A tryptophan sits in the middle of this site on recombination protein NinB from Hyphomicrobiales, on a helical stretch that also presents an arginine, a methionine and several polar side chains. Acidic residues and a proline-containing loop lie nearby. A 90-residue minibinder meets this surface with its first two helices and the loop between them.

Target sequence: MFFIIDSREKRQEAANFVARLPASPLYSIEIKPYKKNRSLAQNRTMWMWYNVLADHLGCEPDDVHDQMKVRVLGVERKIVAGQALILPRSTTDLDTTAMARFMEAIEALAAELEVKLPIPDDYRYAMEGGRAA

Starting binder: MSRREILRRAVNASIRYLESIAKSAPEVDLADVIDDMKLYLKQEAGDDARAVIERLEEFKREYLANPAARDELIQAILRYLREEDARLGQ

Predicted structure:
């Protein structure tokens, strides 16, 4: 379970959660200063956007993912079991800046297709650096 | 497209989104996934999605009360949404 304690209400929710834990199994609790995890919000939002686009296009979200990887990151040659394969480059090695540019390319595709992408509040907050309105 | 067909498509997309998260981003908090589904349903189907959104909010409360039931709740949400998909297809 994950809590961002940024209000009295969130503080109470976290306290109630801990109080309701069953006696088994054994649980551990880790409390850390929060830093925005842009990669988790980006990755979750990326998959949401793939599903929105796939629904519009009549394909699977994985198809959109492969197309975006090829389109933005290109392909690489890999040796797998002695065979040379041409595979899309992975998103797992992107730093936060490169991932933001990748997400912008998804937005550009959606705009081209006239598809409205939903924007989760935590994604917007992470990408805008938490600035006030 | 009819309002019913629009709602059905949004429900179908929500099913696929939850399946995608379970497969490809399992570390994501289910509460956030539920909020995404509610956001998308409201955007696409507006007031027609009210009943579905209310049921998703009930699932979110169940999850927040018992996060250890995450995988069970994912299956319960999928079952509910698939039943709604079938109902809307009649």
């Amino acid at each position: 379970m994950f809590f961002i304690i940024d209000s009295r209400e969130k503080r109470q929710e976290a306290a109630n959660f801990v109080a309701r834990l069953p006696a088994s199994p054994l649980y551990s609790i880790e409390i850390k200063p929060y830093k925005k995890n842009r990669s988790l919000a980006q990755n979750r939002t990326m998959w949401m956007w793939y599903n929105v686009l796939a629904d519009h296009l009549g394909c699977e979200p994985d198809d959109v993912h492969d197309q975006m990887k090829v389109r933005v990151l290109g392909v690489e040659r890999k040796i797998v079991a002695g065979q040379a394969l041409i595979l899309p480059r992975s998103t797992t090695d992107l730093d936060t800046t490169a991932m933001a540019r990748f997400m912008e390319a998804i937005e550009a595709l959606a705009a081209e297709l006239e598809v409205k992408l939903p924007i989760p509040d935590d994604y917007r907050y992470a990408m805008e650096g938490g600035r006030a309105a | 497209m009819s309002r019913r067909e629009i709602l059905r498509r949004a429900v179908n997309a929500s099913i696929r989104y939850l399946e995608s998260i379970a497969k490809s981003a399992p570390e994501v908090d289910l509460a956030d996934v539920i909020d995404d589904m509610k956001l998308y349903l409201k955007q696409e189907a507006g007031d027609d999605a009210r009943a579905v959104i209310e049921r998703l909010e009930e699932f979110k409360r169940e999850y927040l009360a018992n996060p250890a039931a995450r995988d069970e709740l994912i299956q319960a949400i999928l079952r509910y949404l698939r039943e709604e998909d079938a109902r809307l297809g009649q």

Every structure and every effect on binding here comes from a computer prediction of the interface, and none is measured. Each design is made from the baseline, the best sequence up to that point, and compared with it. Mutations are always in the binder.

## Design 1: Asp32Gln and Pro67Leu

Asp32Gln changes a helix 2 residue that lies against target Arg44, close to the like charge of target Asp122. Pro67Leu changes a loop residue with no regular target contact. Due to this pair, the predicted interaction is severely undermined. The binder no longer has a reliable placement, so there are no new contacts to read. Losing an acid beside the arginine could matter, as could loosening the loop, but the two effects cannot be separated.

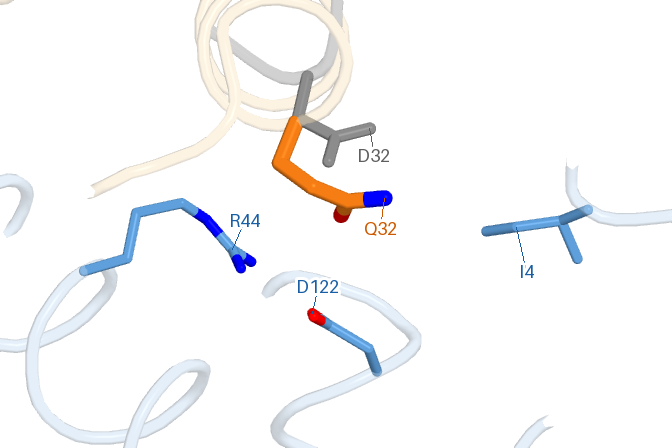
Asp32Gln with target Arg44 and Asp122, the old side chain in gray, the new one in orange and target residues in blue. These views use one predicted model apiece and draw its polar contacts as dashes; the text goes by what most predictions agree on, which may be fewer bonds.

## Design 2: Asp36Ser

Asp36, on binder helix 2, forms a salt bridge with target Arg44 and also rests against target Met48. Under Asp36Ser, the computed affinity moves sharply downward. The model cannot place the binder with confidence, probably because a short, neutral hydroxyl side chain is a poor substitute for a carboxylate facing arginine.

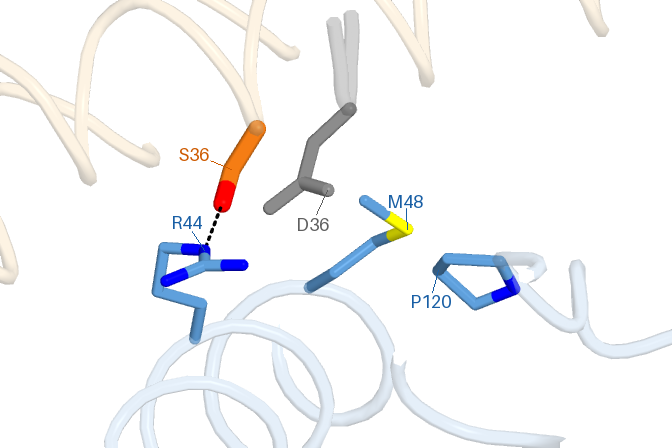
Asp36Ser with target Arg44, Met48 and Pro120.

## Design 3: Asp36Val

Asp36Val replaces the same partner of target Arg44 and Met48 with a branched hydrocarbon. With it, the model suggests, the binder may well bind far less avidly. Again no dependable complex emerges. Since polar and nonpolar replacements both fare badly, the missing charge is the likeliest common cause.

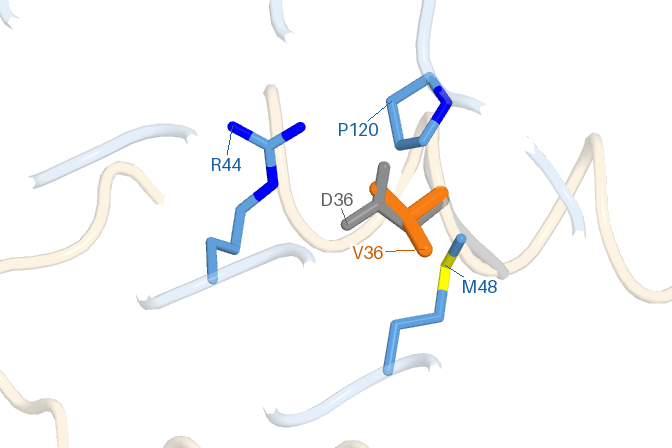
Asp36Val laid onto the baseline pose, with target Arg44, Met48 and Pro120.

## Design 4: Gln43Met

Binder Gln43, further along helix 2, hydrogen bonds to the backbone of target Lys116 and lies against that residue and Pro118. With Gln43Met, the modelled binder appears to bind less tightly. Its position becomes uncertain. Methionine has similar reach but no amide, which suggests that packing alone does not replace the hydrogen bond.

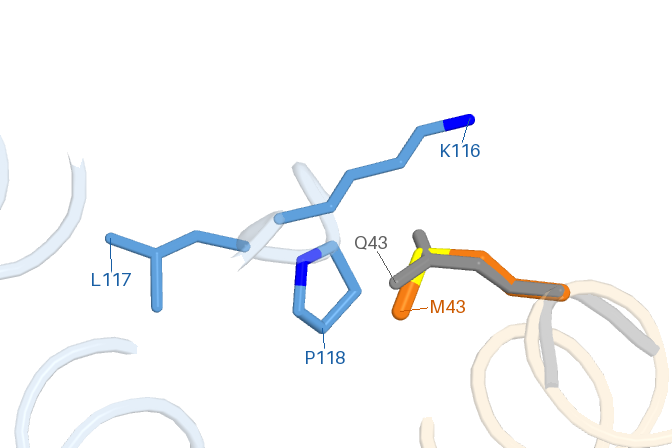
Gln43Met with target Lys116, Leu117 and Pro118.

## Design 5: Glu27Gln

Glu27 sits in the loop between the binder's first two helices and touches target Leu40. Due to Glu27Gln, the computed interaction is greatly weakened. No binding mode is well defined. The mutation keeps the shape and removes the charge, so electrostatics may be involved, but a contact with leucine does not explain the loss.

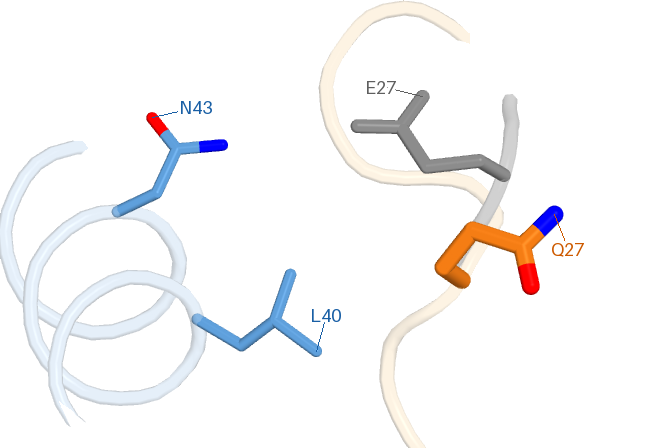
Glu27Gln with target Leu40 and Asn43.

## Design 6: Asp29Ser

Asp29, in the same binder loop, makes no consistent contact with the target. Under Asp29Ser, the predicted affinity drops steeply. The complex is poorly determined, and the contacts offer no reason. The aspartate might help shape the loop or contribute through its charge at a distance.

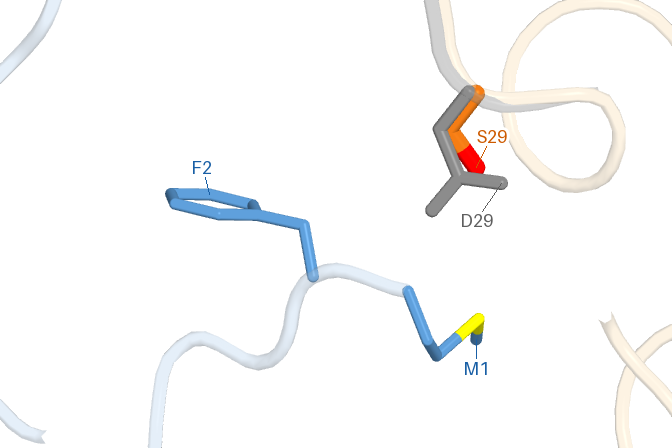
Asp29Ser superposed on the baseline pose, with target Met1 and Phe2.

## Design 7: Ile21Trp, Gln43Thr and Pro67Val

Ile21Trp enlarges a helix 1 residue that leans on target Arg44. Gln43Thr shortens the partner of target Lys116 and Pro118, and Pro67Val alters a loop residue without a lasting target contact. With all three, the binder is expected to bind much less avidly. It finds no convincing position. Tryptophan could crowd the arginine, and threonine may fall short of the target backbone, but no single mutation can be blamed.

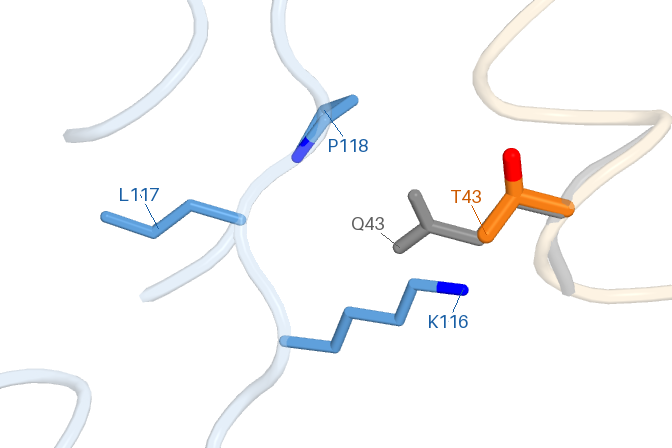
Gln43Thr laid onto the baseline pose, with target Lys116, Leu117 and Pro118.

## Design 8: Lys23Tyr, Ser24Val and Ala25Met

Lys23Tyr, Ser24Val and Ala25Met span the end of helix 1. In the baseline, the lysine forms a salt bridge with target Asp62, the serine rests on target Trp47, and the alanine only grazes target Asn43 and Trp47. With these mutations, the binder appears less tightly bound in the prediction. Its new contacts cannot be assigned reliably. The lost charge pair and the added bulk are both plausible causes.

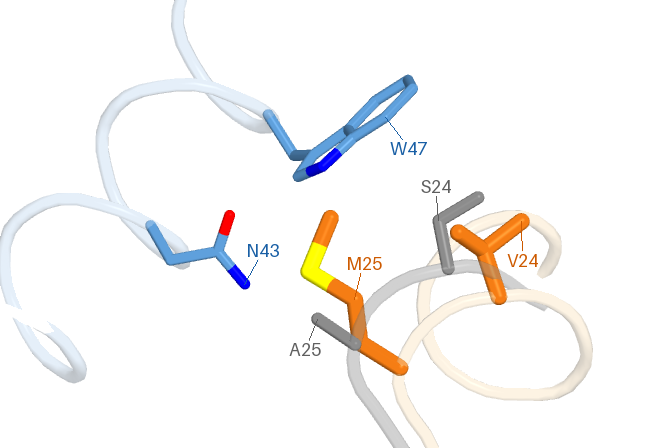
Ala25Met and Ser24Val superposed on the baseline pose, with target Asn43 and Trp47.

## Design 9: Asp29Asn

Asp29Asn puts an amide of nearly the same shape at a loop position that has no regular partner on the target. Due to this mutation, the modelled interaction is badly undermined. The docking is again uncertain. Serine and asparagine both remove the negative charge here, so the carboxylate itself probably matters, though no interface contact shows why.

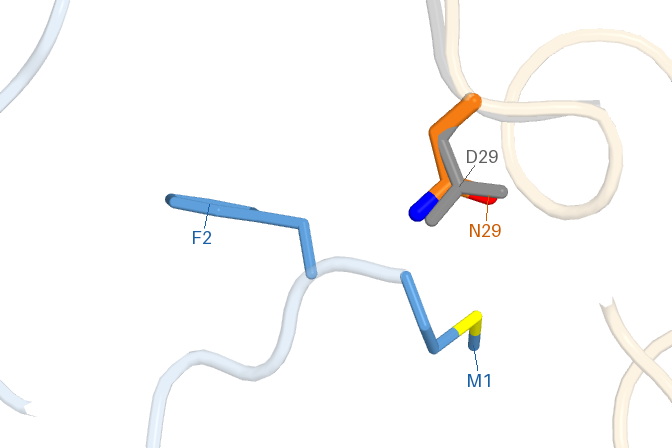
Asp29Asn laid onto the baseline pose, with target Met1 and Phe2.

## Design 10: Lys23His, Asp29Ser and Ala65Lys

Lys23His replaces the salt bridge partner of target Asp62. It comes with Asp29Ser in the loop and Ala65Lys on helix 3, at positions that do not consistently touch the target. Under this combination, the computed affinity moves far downward. There is no trustworthy pose to inspect. Asp29Ser causes a large predicted loss by itself, so we learn little about the other two.

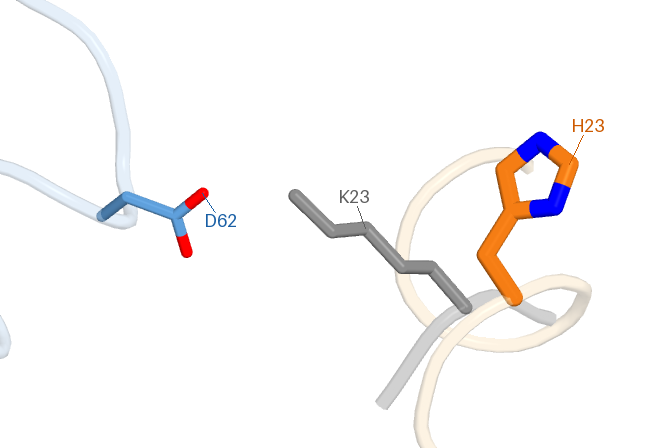
Lys23His superposed on the baseline pose, with target Asp62.

## Design 11: Val28Gln

Val28, in the binder loop after helix 1, lies against target Arg44. With Val28Gln, the prediction is that the binder may well bind far more avidly. The glutamine keeps the arginine contact, adds packing against target Leu40 and hydrogen bonds to that leucine's backbone. A longer side chain with an amide tip plausibly pins the loop in a way valine cannot. This design becomes the baseline.

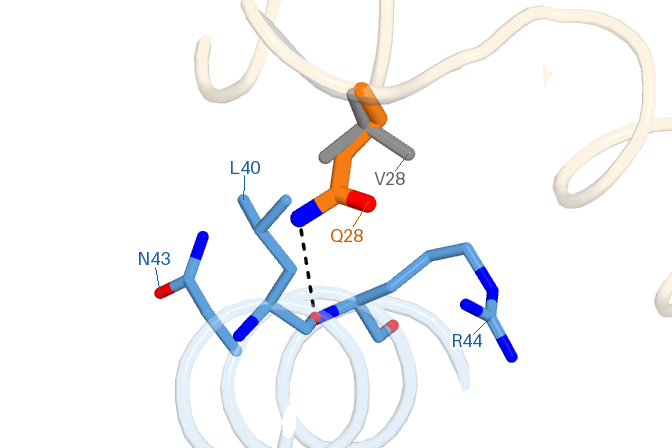
Val28Gln with target Leu40, Asn43 and Arg44, the old binder laid onto the new pose.

## Design 12: Ser24His, Lys38Gln and Tyr40Met

Ser24His changes the serine resting on target Trp47. On helix 2, Lys38Gln alters a residue that just brushes target Met1, and Tyr40Met one that sits against target Val52. With these three, the modelled binder appears to bind more tightly, and all pass into the baseline.

Binder His24 lies against target Trp47 and Asp62 and hydrogen bonds to the aspartate. Binder Met40 contacts target Met48 instead of Val52, while Gln38 stays marginal. A salt bridge that binder Asp32 makes with target Arg44 in the preceding baseline is lost. An imidazole suits a spot that is both aromatic and acidic, and a flexible methionine suits a nonpolar neighbour, but neither is tested alone.

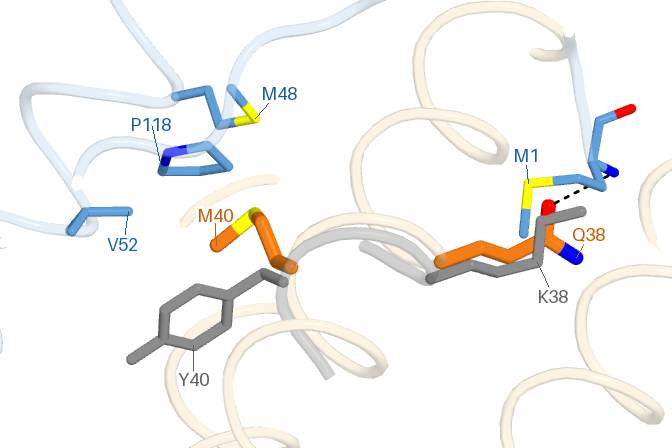
Tyr40Met and Lys38Gln with target Met1, Met48, Val52 and Pro118.

## Design 13: Arg16Asn

Arg16, on binder helix 1, pairs with target Asp55 in the starting design, but in this baseline it only skims target Asn51 and Glu60. Due to Arg16Asn, the predicted interaction is much weaker. The binder loses its well-defined placement. Such light contacts do not account for this, although a long cation may be useful near the target's acids.

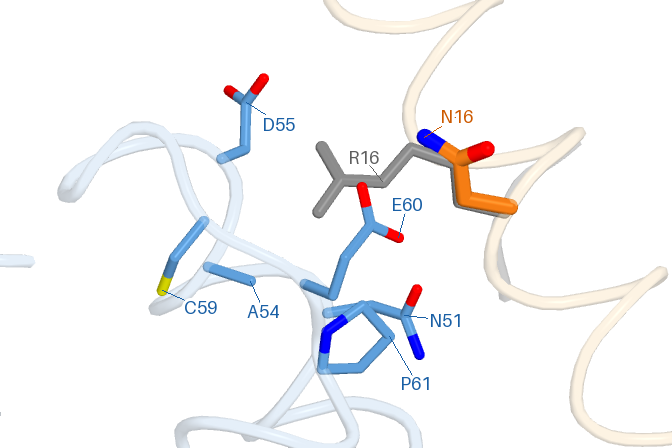
Arg16Asn laid onto the baseline pose, with target residues including Asn51, Asp55 and Glu60.

## Design 14: Arg61Glu

Arg61Glu reverses a charge on helix 3, where the arginine makes only glancing contact with target Leu26 and Tyr27. Under this mutation, the computed affinity hardly moves. The glutamate has no persistent target contact, consistent with a peripheral position. The baseline keeps Arg61.

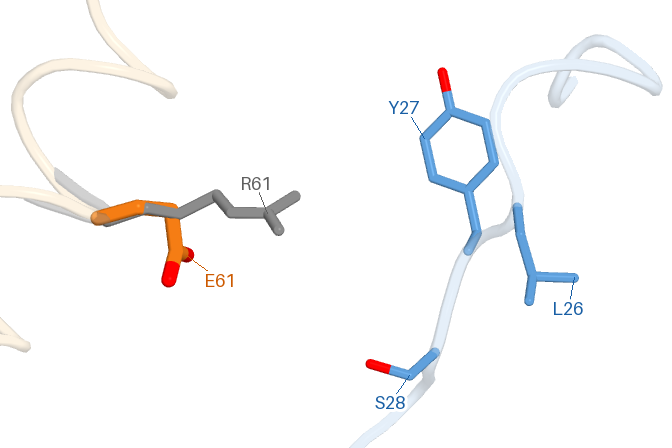
Arg61Glu with target Leu26, Tyr27 and Ser28.

## Design 15: Arg16Lys

Arg16Lys keeps the positive charge at the position that lightly touches target Asn51 and Glu60. With it, the binder is predicted to bind far less avidly. The model settles on no clear arrangement. Taken with the asparagine result, this suggests that charge is not enough and that arginine's reach or its several hydrogen bond donors matter, though the baseline contacts do not establish that.

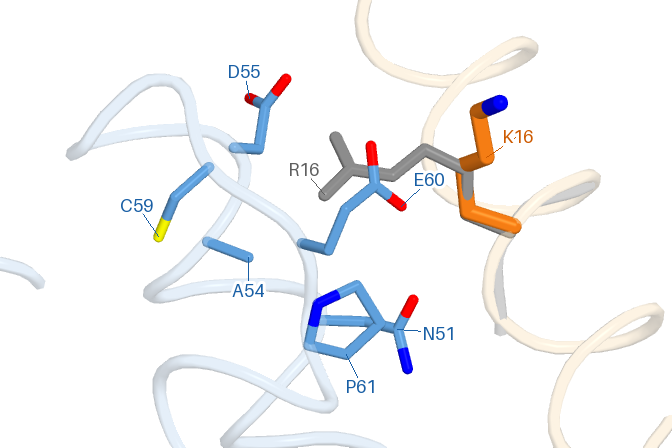
Arg16Lys superposed on the baseline pose, with target residues including Asn51, Asp55 and Glu60.

## Design 16: Ala13Val and Gln38Lys

Ala13Val enlarges a helix 1 residue that scarcely reaches target Asn51, and Gln38Lys restores the original lysine at a position grazing target Met1. With both, the binder appears to bind more tightly in the model, and they are kept. Binder Val13 now packs against target Asn51, Val52 and Asp55, whereas Lys38 still only brushes the methionine. Valine filling space along the target helix is the more likely explanation, but the pair does not isolate it.

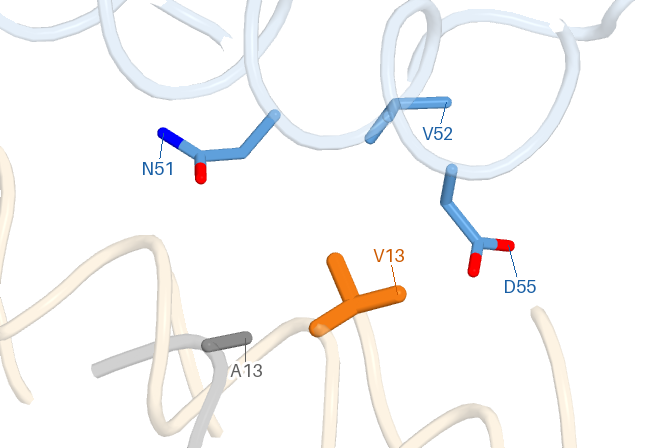
Ala13Val with target Asn51, Val52 and Asp55.

## The resulting binder

Design 16 is the best overall, and it is predicted to bind far better than the start. It carries Ala13Val, Ser24His, Val28Gln and Tyr40Met, and its interface is modelled with confidence.

Final binder: MSRREILRRAVNVSIRYLESIAKHAPEQDLADVIDDMKLMLKQEAGDDARAVIERLEEFKREYLANPAARDELIQAILRYLREEDARLGQ

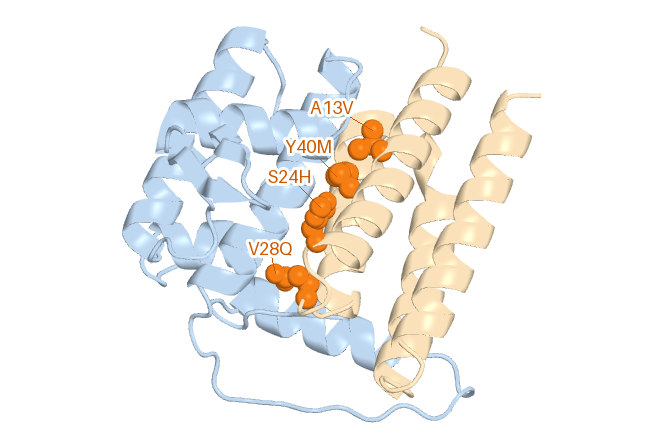
The whole final complex, with the target in pale blue, the binder in pale orange and side chains that differ from the start as orange spheres.

## What this target wants

Along binder helix 1, the predictions favor basic residues facing the target's acids: Arg9, Arg16 and Lys23 pair with target Asp55, Glu60 and Asp62, respectively. Between them, binder Tyr17 covers target Trp47, Met48 and Asn51, and binder Ser20 hydrogen bonds to that asparagine. A compact hydrophobe at 13 and a hydrogen-bonding ring at 24 fit well, though each is seen only alongside other mutations.

In the binder loop, the clearest predicted gain is glutamine at 28, which reaches the backbone of target Leu40. On helix 2, the models favor an acid at 36 opposite target Arg44 and an amide at 43 for the backbone of target Lys116. Nonpolar side chains lie between, with binder Leu39 against target Pro118, Ile119 and Pro120, and binder Met40 against target Met48.

The predictions argue against neutralizing binder Glu27, Asp29 or Asp36, and against trading the amide of Gln43 for methionine. They also warn against assuming that a conservative change is safe where contacts look sparse, since Asp29Asn and Arg16Lys both carry a large computed cost.